Editing a nanobody against an archaeal DUF3227 protein

The target is a DUF3227 domain-containing protein from a Candidatus Bathyarchaeota archaeon.

Target sequence, possibly a single domain: MTETEELFNNILIEAIDEGLLILSESGREVVYFHLHNFYGLKKEDIPKNLVTFLNCIRKIFGSGAFVIEKSIIRTLYKKIGLEFSEKEEYDFIKCLDALKEHFRKGL

Starting nanobody, numbered sequentially like the target: EVQLVESGGGLVQAGGSLRLSCVASGINAGILNMAWYRQPPGNERDWVATIVGDKTFYADSVKGRFTVSRDNAKNTLYLQMNSLEPEDTATYYCWDITRDIWGQGTLVTVSS

Every structure and outcome here comes from computation, not measurement.

The first candidate changes the binder's asparagine 33 to glycine, valine 52 to tyrosine, phenylalanine 57 to leucine and aspartate 100 to leucine. Between them, the old residues touch the target's Leu23, Val30, His34, Phe38 and Phe61, and Asp100 forms a salt bridge with its Lys59. This is probably a much worse binder, with no reliable pose. Leucine cannot keep the salt bridge, and tyrosine may be too large for valine's place.

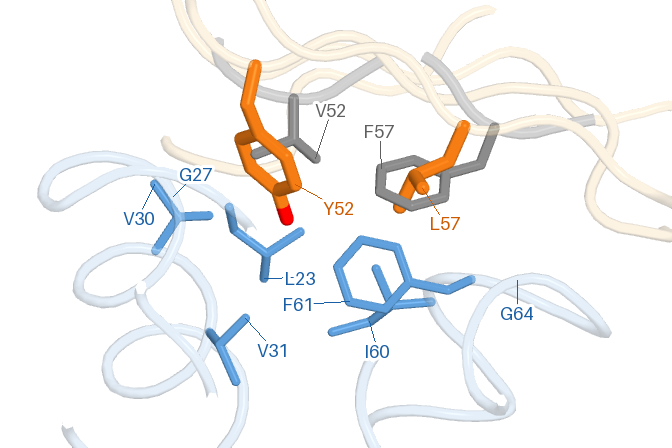
Valine 52 to tyrosine and phenylalanine 57 to leucine near the target's Leu23, Val30 and Phe61, with old side chains gray, new ones orange and target residues blue. In every panel, a dashed line is a polar contact in that particular model; the description keeps to bonds found in a majority of the models.

Back on the starting design, asparagine 33 goes to leucine and tryptophan 95 to isoleucine. Asn33 rests on the target's Val30, while Trp95, in the CDR3 loop, lies against its His34, Lys59 and Ile60. Under these edits, the interface is predicted to become far weaker. No clear binding mode emerges, perhaps because isoleucine cannot cover the same surface as a broad, flat ring.

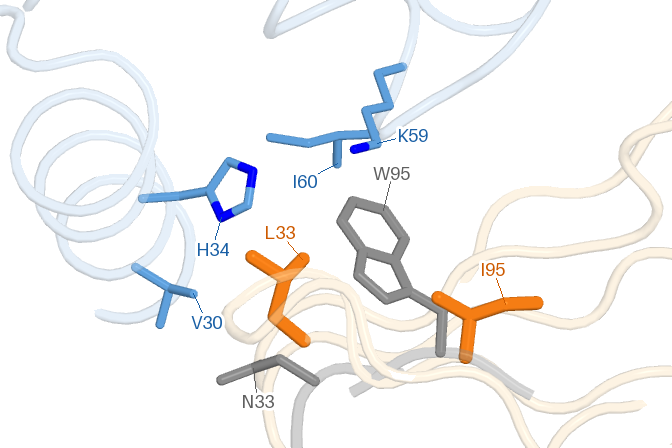
Asparagine 33 to leucine and tryptophan 95 to isoleucine, with the target's Val30, His34, Lys59 and Ile60.

Next come isoleucine 31 to leucine, methionine 34 to asparagine, lysine 55 to phenylalanine and phenylalanine 57 to valine. The first two make no lasting target contact. In CDR2, Lys55 and Phe57 both touch the target's Leu23, and Phe57 also meets its Phe61. Put simply, this binder is expected to stick about as tightly as before, so the start remains the running best. The new Phe55 covers the target's Leu23 and Phe61, Val57 meets its Phe61 and Gly64, and the binder's Val52 gains its Gly27. The ring added at one position may make up for the ring removed next door.

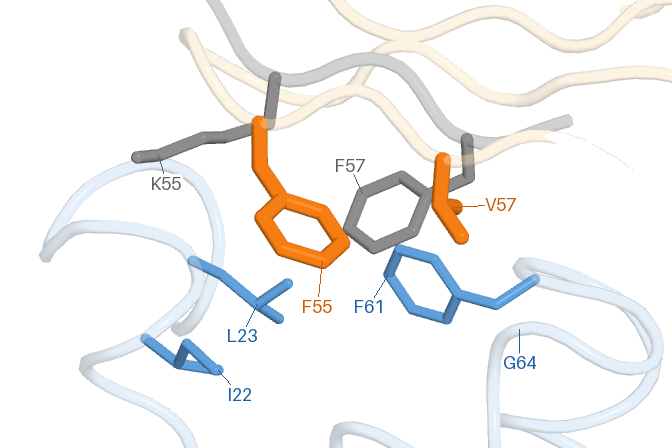
Lysine 55 to phenylalanine and phenylalanine 57 to valine beside the target's Leu23, Phe61 and Gly64.

Another candidate pairs glycine 53 to glutamate with threonine 98 to tyrosine. Gly53 has no regular partner, and Thr98 touches the target's Phe33. The variant is predicted to gain affinity, and both edits enter the running best. Glu53 now reaches the target's Ser26, while Tyr98 stays on Phe33. The added reach and the larger surface against an aromatic ring could each help.

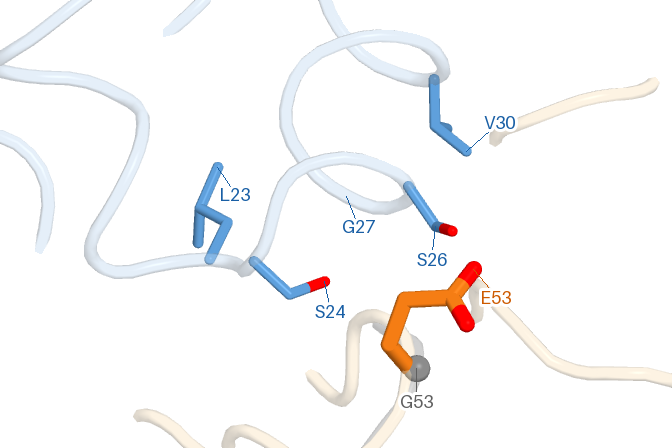
Glycine 53 to glutamate near the target's Ser26, Gly27 and Val30.

From there, glutamate 53 goes to glutamine, tryptophan 95 to aspartate and isoleucine 97 to leucine. Glu53 touches the target's Ser26, Trp95 and Ile97 share its His34 and Ile60, and the backbone of Ile97 hydrogen bonds to His34. The result is probably a far poorer binder, and its position is uncertain. Aspartate is the most drastic change, putting a small, charged group where a ring covered partly nonpolar surface.

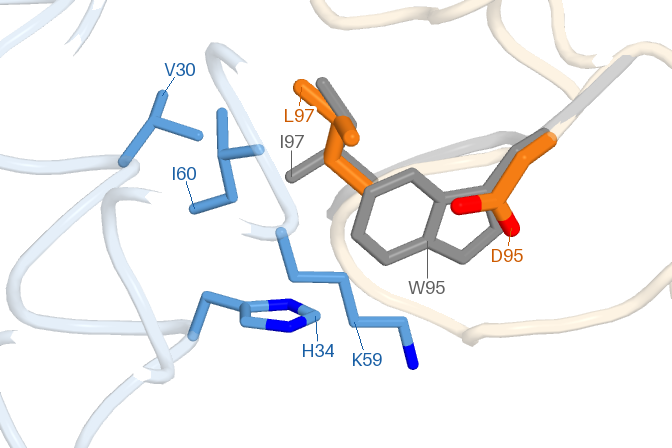
Isoleucine 97 to leucine and tryptophan 95 to aspartate, overlaid on the earlier pose near the target's His34, Lys59 and Ile60.

The next edits are threonine 50 to tryptophan and isoleucine 97 to tyrosine. Thr50 sits against the target's Ile60 and Phe61 and hydrogen bonds to the Ile60 backbone, while Ile97 lies on its His34 and Ile60. The modelled interface becomes much weaker, with no settled pose. Two bulky rings may crowd Ile60, and tryptophan lacks the hydroxyl that probably makes threonine's bond.

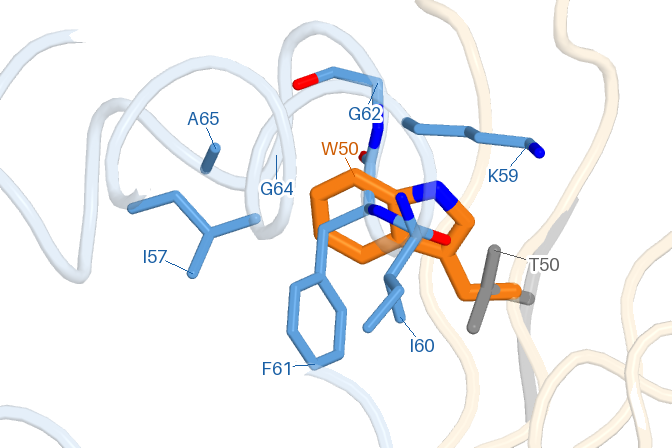
Threonine 50 to tryptophan, overlaid on the earlier pose by the target's Ile60 and Phe61.

Alanine 59 to threonine, tyrosine 98 to aspartate and aspartate 100 to tyrosine follow. Ala59 only grazes the target's Ser63, Tyr98 leans on its Phe33, and Asp100 on its His34 and Phe38. In short, the edits are predicted to loosen the binder's grip greatly, and it cannot be placed reliably. A carboxylate at 98 would be a poor partner for a nonpolar ring, though the other edits may contribute.

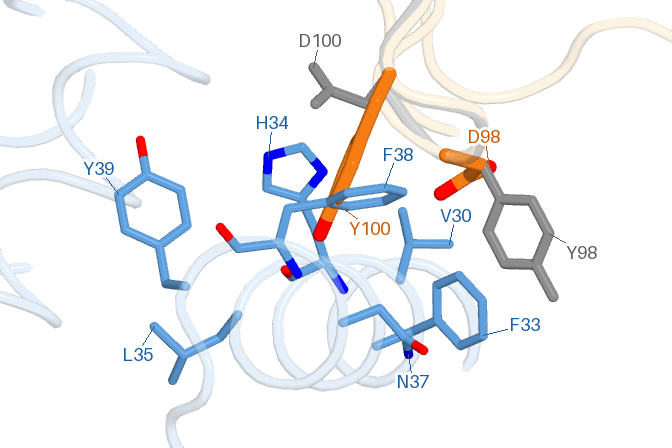
Aspartate 100 to tyrosine and tyrosine 98 to aspartate, overlaid on the earlier pose near the target's Phe33, His34 and Phe38.

Now phenylalanine 57 becomes tryptophan and isoleucine 97 becomes threonine. Phe57 spans the target's Leu23, Phe61 and Gly64, and Ile97 covers its His34 and Ile60. This variant is expected to lose much of its affinity, and it has no dependable pose. Threonine keeps isoleucine's branching but offers less nonpolar surface, while tryptophan may need more room than there is.

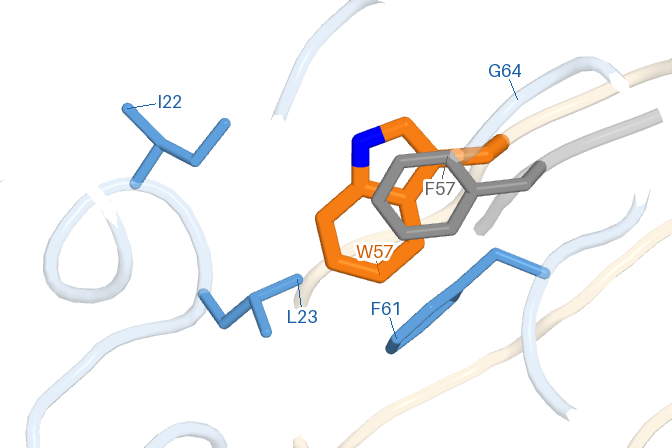
Phenylalanine 57 to tryptophan beside the target's Leu23, Phe61 and Gly64.

The following candidate takes asparagine 33 to lysine, valine 52 to methionine, arginine 99 to isoleucine and aspartate 100 to leucine. Asn33 meets the target's Val30, Val52 its Phe61 and Asp100 its His34 and Phe38, which Arg99 just brushes. It is probably a much worse binder. With the pose unresolved, one can only guess that long side chains fit badly at 33 and 52.

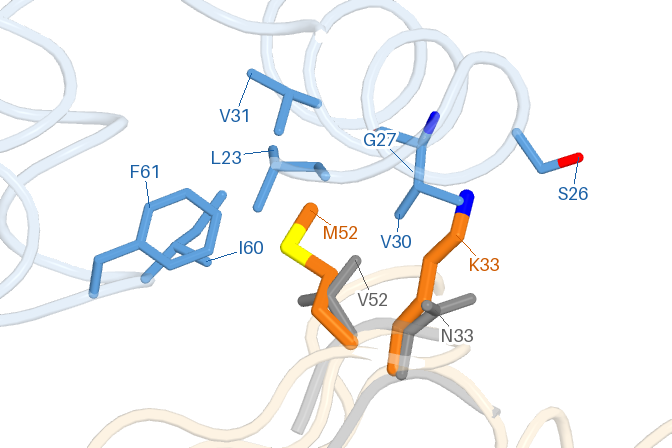
Valine 52 to methionine and asparagine 33 to lysine, overlaid on the earlier pose near the target's Val30 and Phe61.

Then threonine 50 goes to valine, valine 52 to leucine, tyrosine 98 to leucine and aspartate 100 to tyrosine. The CDR2 pair touches the target's Phe61, with Thr50 also bonded to its Ile60, and the CDR3 pair touches its Phe33, His34 and Phe38. Under these edits, the computed interface weakens sharply and the pose is unclear. Valine has nearly threonine's shape but no hydroxyl, so a lost hydrogen bond is one plausible cause.

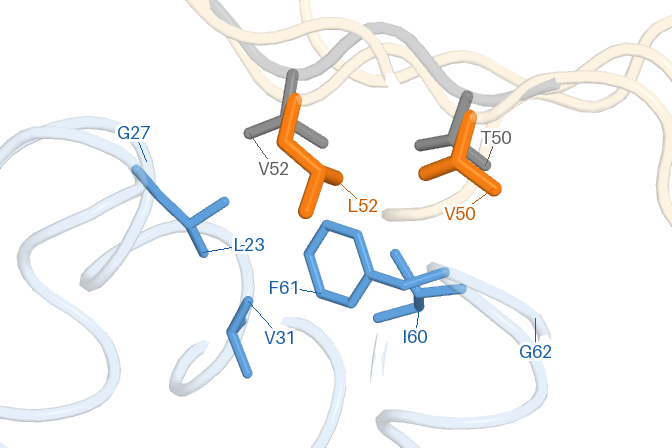
Valine 52 to leucine and threonine 50 to valine, overlaid on the earlier pose by the target's Ile60 and Phe61.

Threonine 50 to asparagine comes with tyrosine 98 to phenylalanine. Thr50 holds the backbone of the target's Ile60, and Tyr98 rests on its Phe33. Put simply, the binder is predicted to stick far less tightly, with no trustworthy placement. Phenylalanine keeps the ring at 98, so suspicion leans toward asparagine, which can hydrogen bond but has a different reach and shape from threonine.

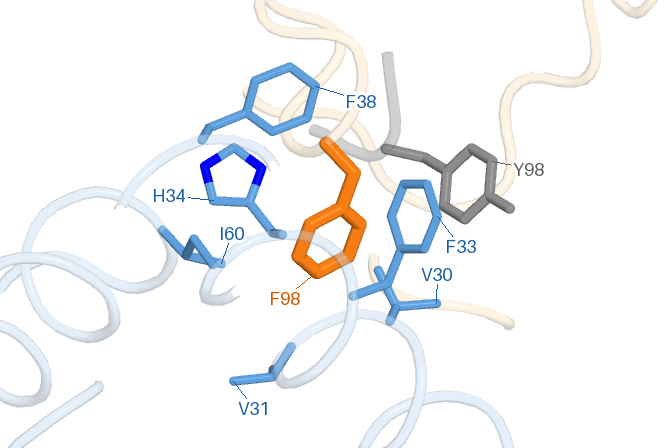
Tyrosine 98 to phenylalanine, overlaid on the earlier pose near the target's Val30, Phe33 and His34.

Staying in CDR2, threonine 50 becomes lysine, valine 52 becomes alanine and phenylalanine 57 becomes tyrosine. All three old residues touch the target's Phe61. The variant is expected to lose a great deal of affinity, and no firm pose appears. Adding a charge and a hydroxyl while trimming valine probably spoils the nonpolar shell around that ring.

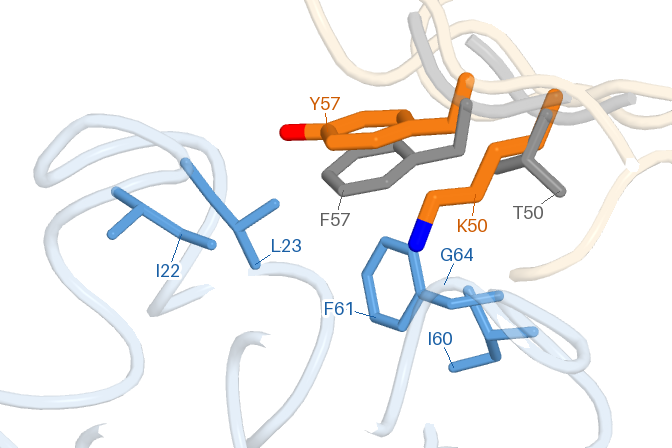
Phenylalanine 57 to tyrosine and threonine 50 to lysine, overlaid on the earlier pose near the target's Leu23, Ile60 and Phe61.

The next candidate combines asparagine 33 to histidine, valine 52 to isoleucine, glutamate 53 to glycine and lysine 55 to leucine. The old residues touch the target's Val30, Phe61, Ser26 and Leu23, respectively. This is probably a worse binder. His33, Ile52 and Leu55 keep the same partners, but Gly53 lets go of the target's Ser26 and the binder's Phe57 loses its touch on Gly64. Those losses may explain the drop.

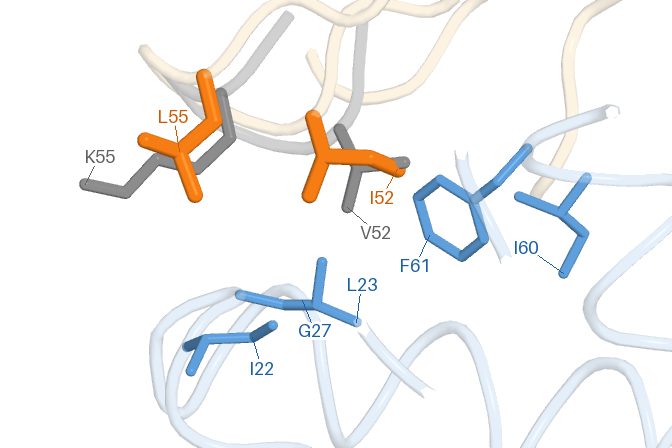
Valine 52 to isoleucine and lysine 55 to leucine, with the target's Leu23 and Phe61.

Glycine 30 to aspartate, lysine 55 to valine and tyrosine 98 to leucine come next. Gly30 has no steady target contact, Lys55 touches the target's Leu23, and Tyr98 its Phe33. With these edits, the interface is predicted to become stronger, and all three join the running best. Asp30 stays clear of the target, Val55 keeps Leu23, and Leu98 meets the target's Val30 as well as Phe33. The binder's Val52 also reaches Val30, while its Asp100 gives up the target's His34 and regains the Lys59 salt bridge. Better nonpolar packing is a likely reason, although Leu98 did not rescue the earlier candidate that also altered Thr50, Val52 and Asp100.

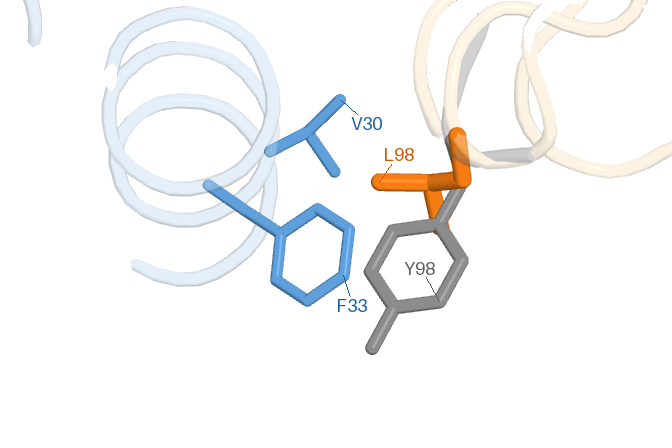
Tyrosine 98 to leucine beside the target's Val30 and Phe33.

On that design, alanine 29 goes to proline, isoleucine 31 to leucine, aspartate 54 to glycine and aspartate 100 to tryptophan. Only Asp100 has steady contacts, lying on the target's Phe38 and pairing with its Lys59. In plain terms, the binder is expected to stick more tightly, and this becomes the running best. Trp100 spreads across the target's His34, Phe38, Tyr39 and Lys59, and that aromatic packing may outweigh the lost salt bridge. The other new residues stay off the target but could reshape their loops. The binder's Glu53 now hydrogen bonds to the target's Ser26 and touches its Gly27 and Val30, while Trp95 slips off Ile60.

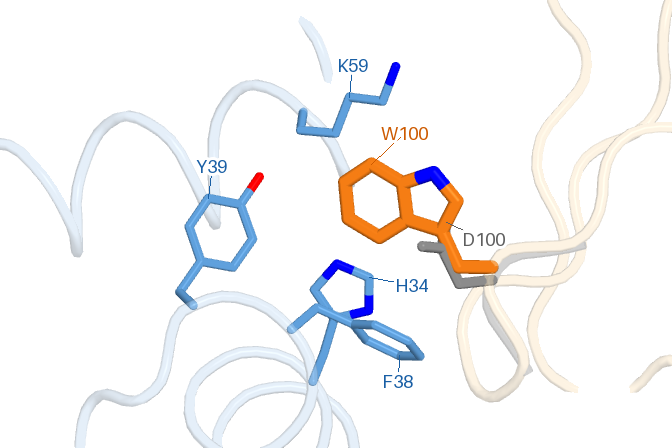
Aspartate 100 to tryptophan among the target's His34, Phe38, Tyr39 and Lys59.

Then valine 52 becomes leucine, glutamate 53 becomes glycine, valine 55 becomes phenylalanine and tryptophan 100 becomes aspartate. The old CDR2 residues cover the target's Leu23, Ser26, Gly27, Val30 and Phe61, and Trp100 covers the patch around its Phe38. The variant is predicted to lose affinity by a wide margin. Leu52 and Phe55 keep their partners, but Gly53 loses the hydrogen bond and only skims the target, and Asp100 retains just Phe38. The binder's Trp95 recovers the target's Ile60 as Phe57 leaves Gly64. The shrunken contacts at 53 and 100 are the likeliest cause.

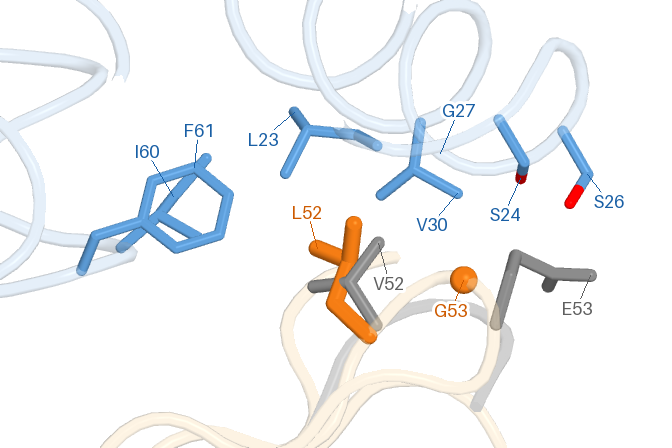
Valine 52 to leucine and glutamate 53 to glycine near the target's Ser26, Gly27, Val30 and Phe61.

Another candidate takes asparagine 33 to glutamate, tryptophan 95 to tyrosine, isoleucine 97 to valine and tryptophan 100 to leucine. Asn33 touches the target's Val30, and the three CDR3 residues surround its His34. It is probably a far worse binder, lacking a convincing pose. Each CDR3 edit shrinks a side chain, which may leave gaps, and glutamate brings a charge to the nonpolar Val30.

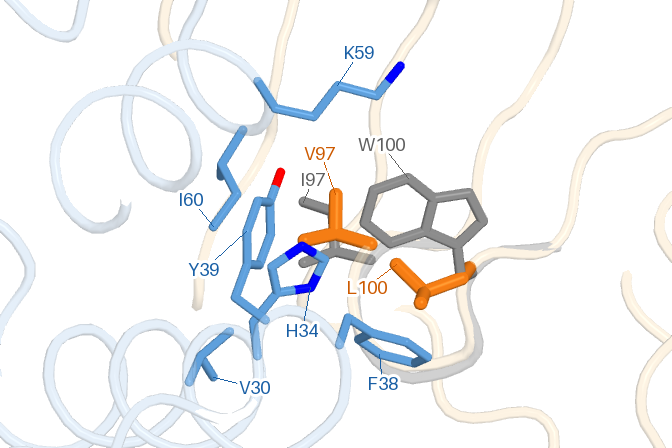
Isoleucine 97 to valine and tryptophan 100 to leucine, overlaid on the earlier pose near the target's His34, Phe38 and Ile60.

Alanine 35 to leucine is tried with valine 52 to glycine and leucine 98 to isoleucine. Ala35 lightly touches the target's Ile60, Val52 lies on its Gly27, Val30 and Phe61, and Leu98 on its Val30 and Phe33. Under these edits, the modelled interface becomes much weaker and the pose is uncertain. Glycine probably leaves a hole, and leucine at 35 may crowd Ile60.

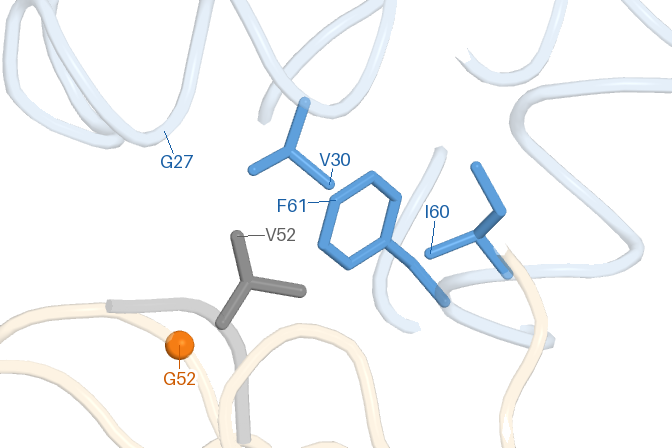
Valine 52 to glycine, overlaid on the earlier pose by the target's Gly27, Val30 and Phe61.

The best design overall is the one that introduced Trp100, also carrying Pro29, Asp30, Leu31, Glu53, Gly54, Val55 and Leu98. It is predicted to bind far better than the start, with a confidently modelled interface.

Final sequence: EVQLVESGGGLVQAGGSLRLSCVASGINPDLLNMAWYRQPPGNERDWVATIVEGVTFYADSVKGRFTVSRDNAKNTLYLQMNSLEPEDTATYYCWDILRWIWGQGTLVTVSS

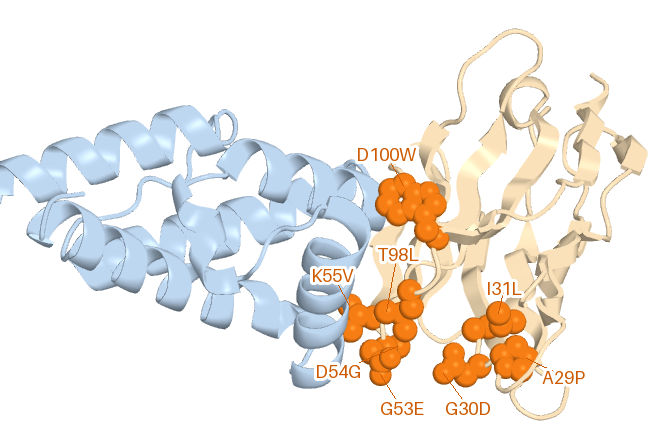
The final complex, with the target pale blue, the binder pale orange and the side chains that differ from the start as orange spheres.

Edits always came in groups, so preferences at single positions are inferences. The predictions favor a close, mostly nonpolar fit on a largely helical site. Around the target's Ile60 and Phe61, that means the binder's Trp47, a compact Val52 and a hydrophobic residue such as Phe57, with Tyr37 and Thr50 hydrogen bonding to the backbone of the target's Lys59 and Ile60. Around the target's His34, it means Trp95 and Ile97, plus a broad Trp100 extending to Phe38 and Tyr39.

The predictions also favor Leu98 against the target's Val30 and Phe33, Asn33 beside that same valine, and Glu53 reaching its Ser26. Binder position 55 seems more forgiving, since every side chain tried there meets the target's Leu23. Avoid stripping back the side chains at 53 and 100, or putting charge against nonpolar surface. Be wary of replacing Asn33, Thr50, Val52, Trp95 or Ile97, because every candidate that did so is predicted to bind less well.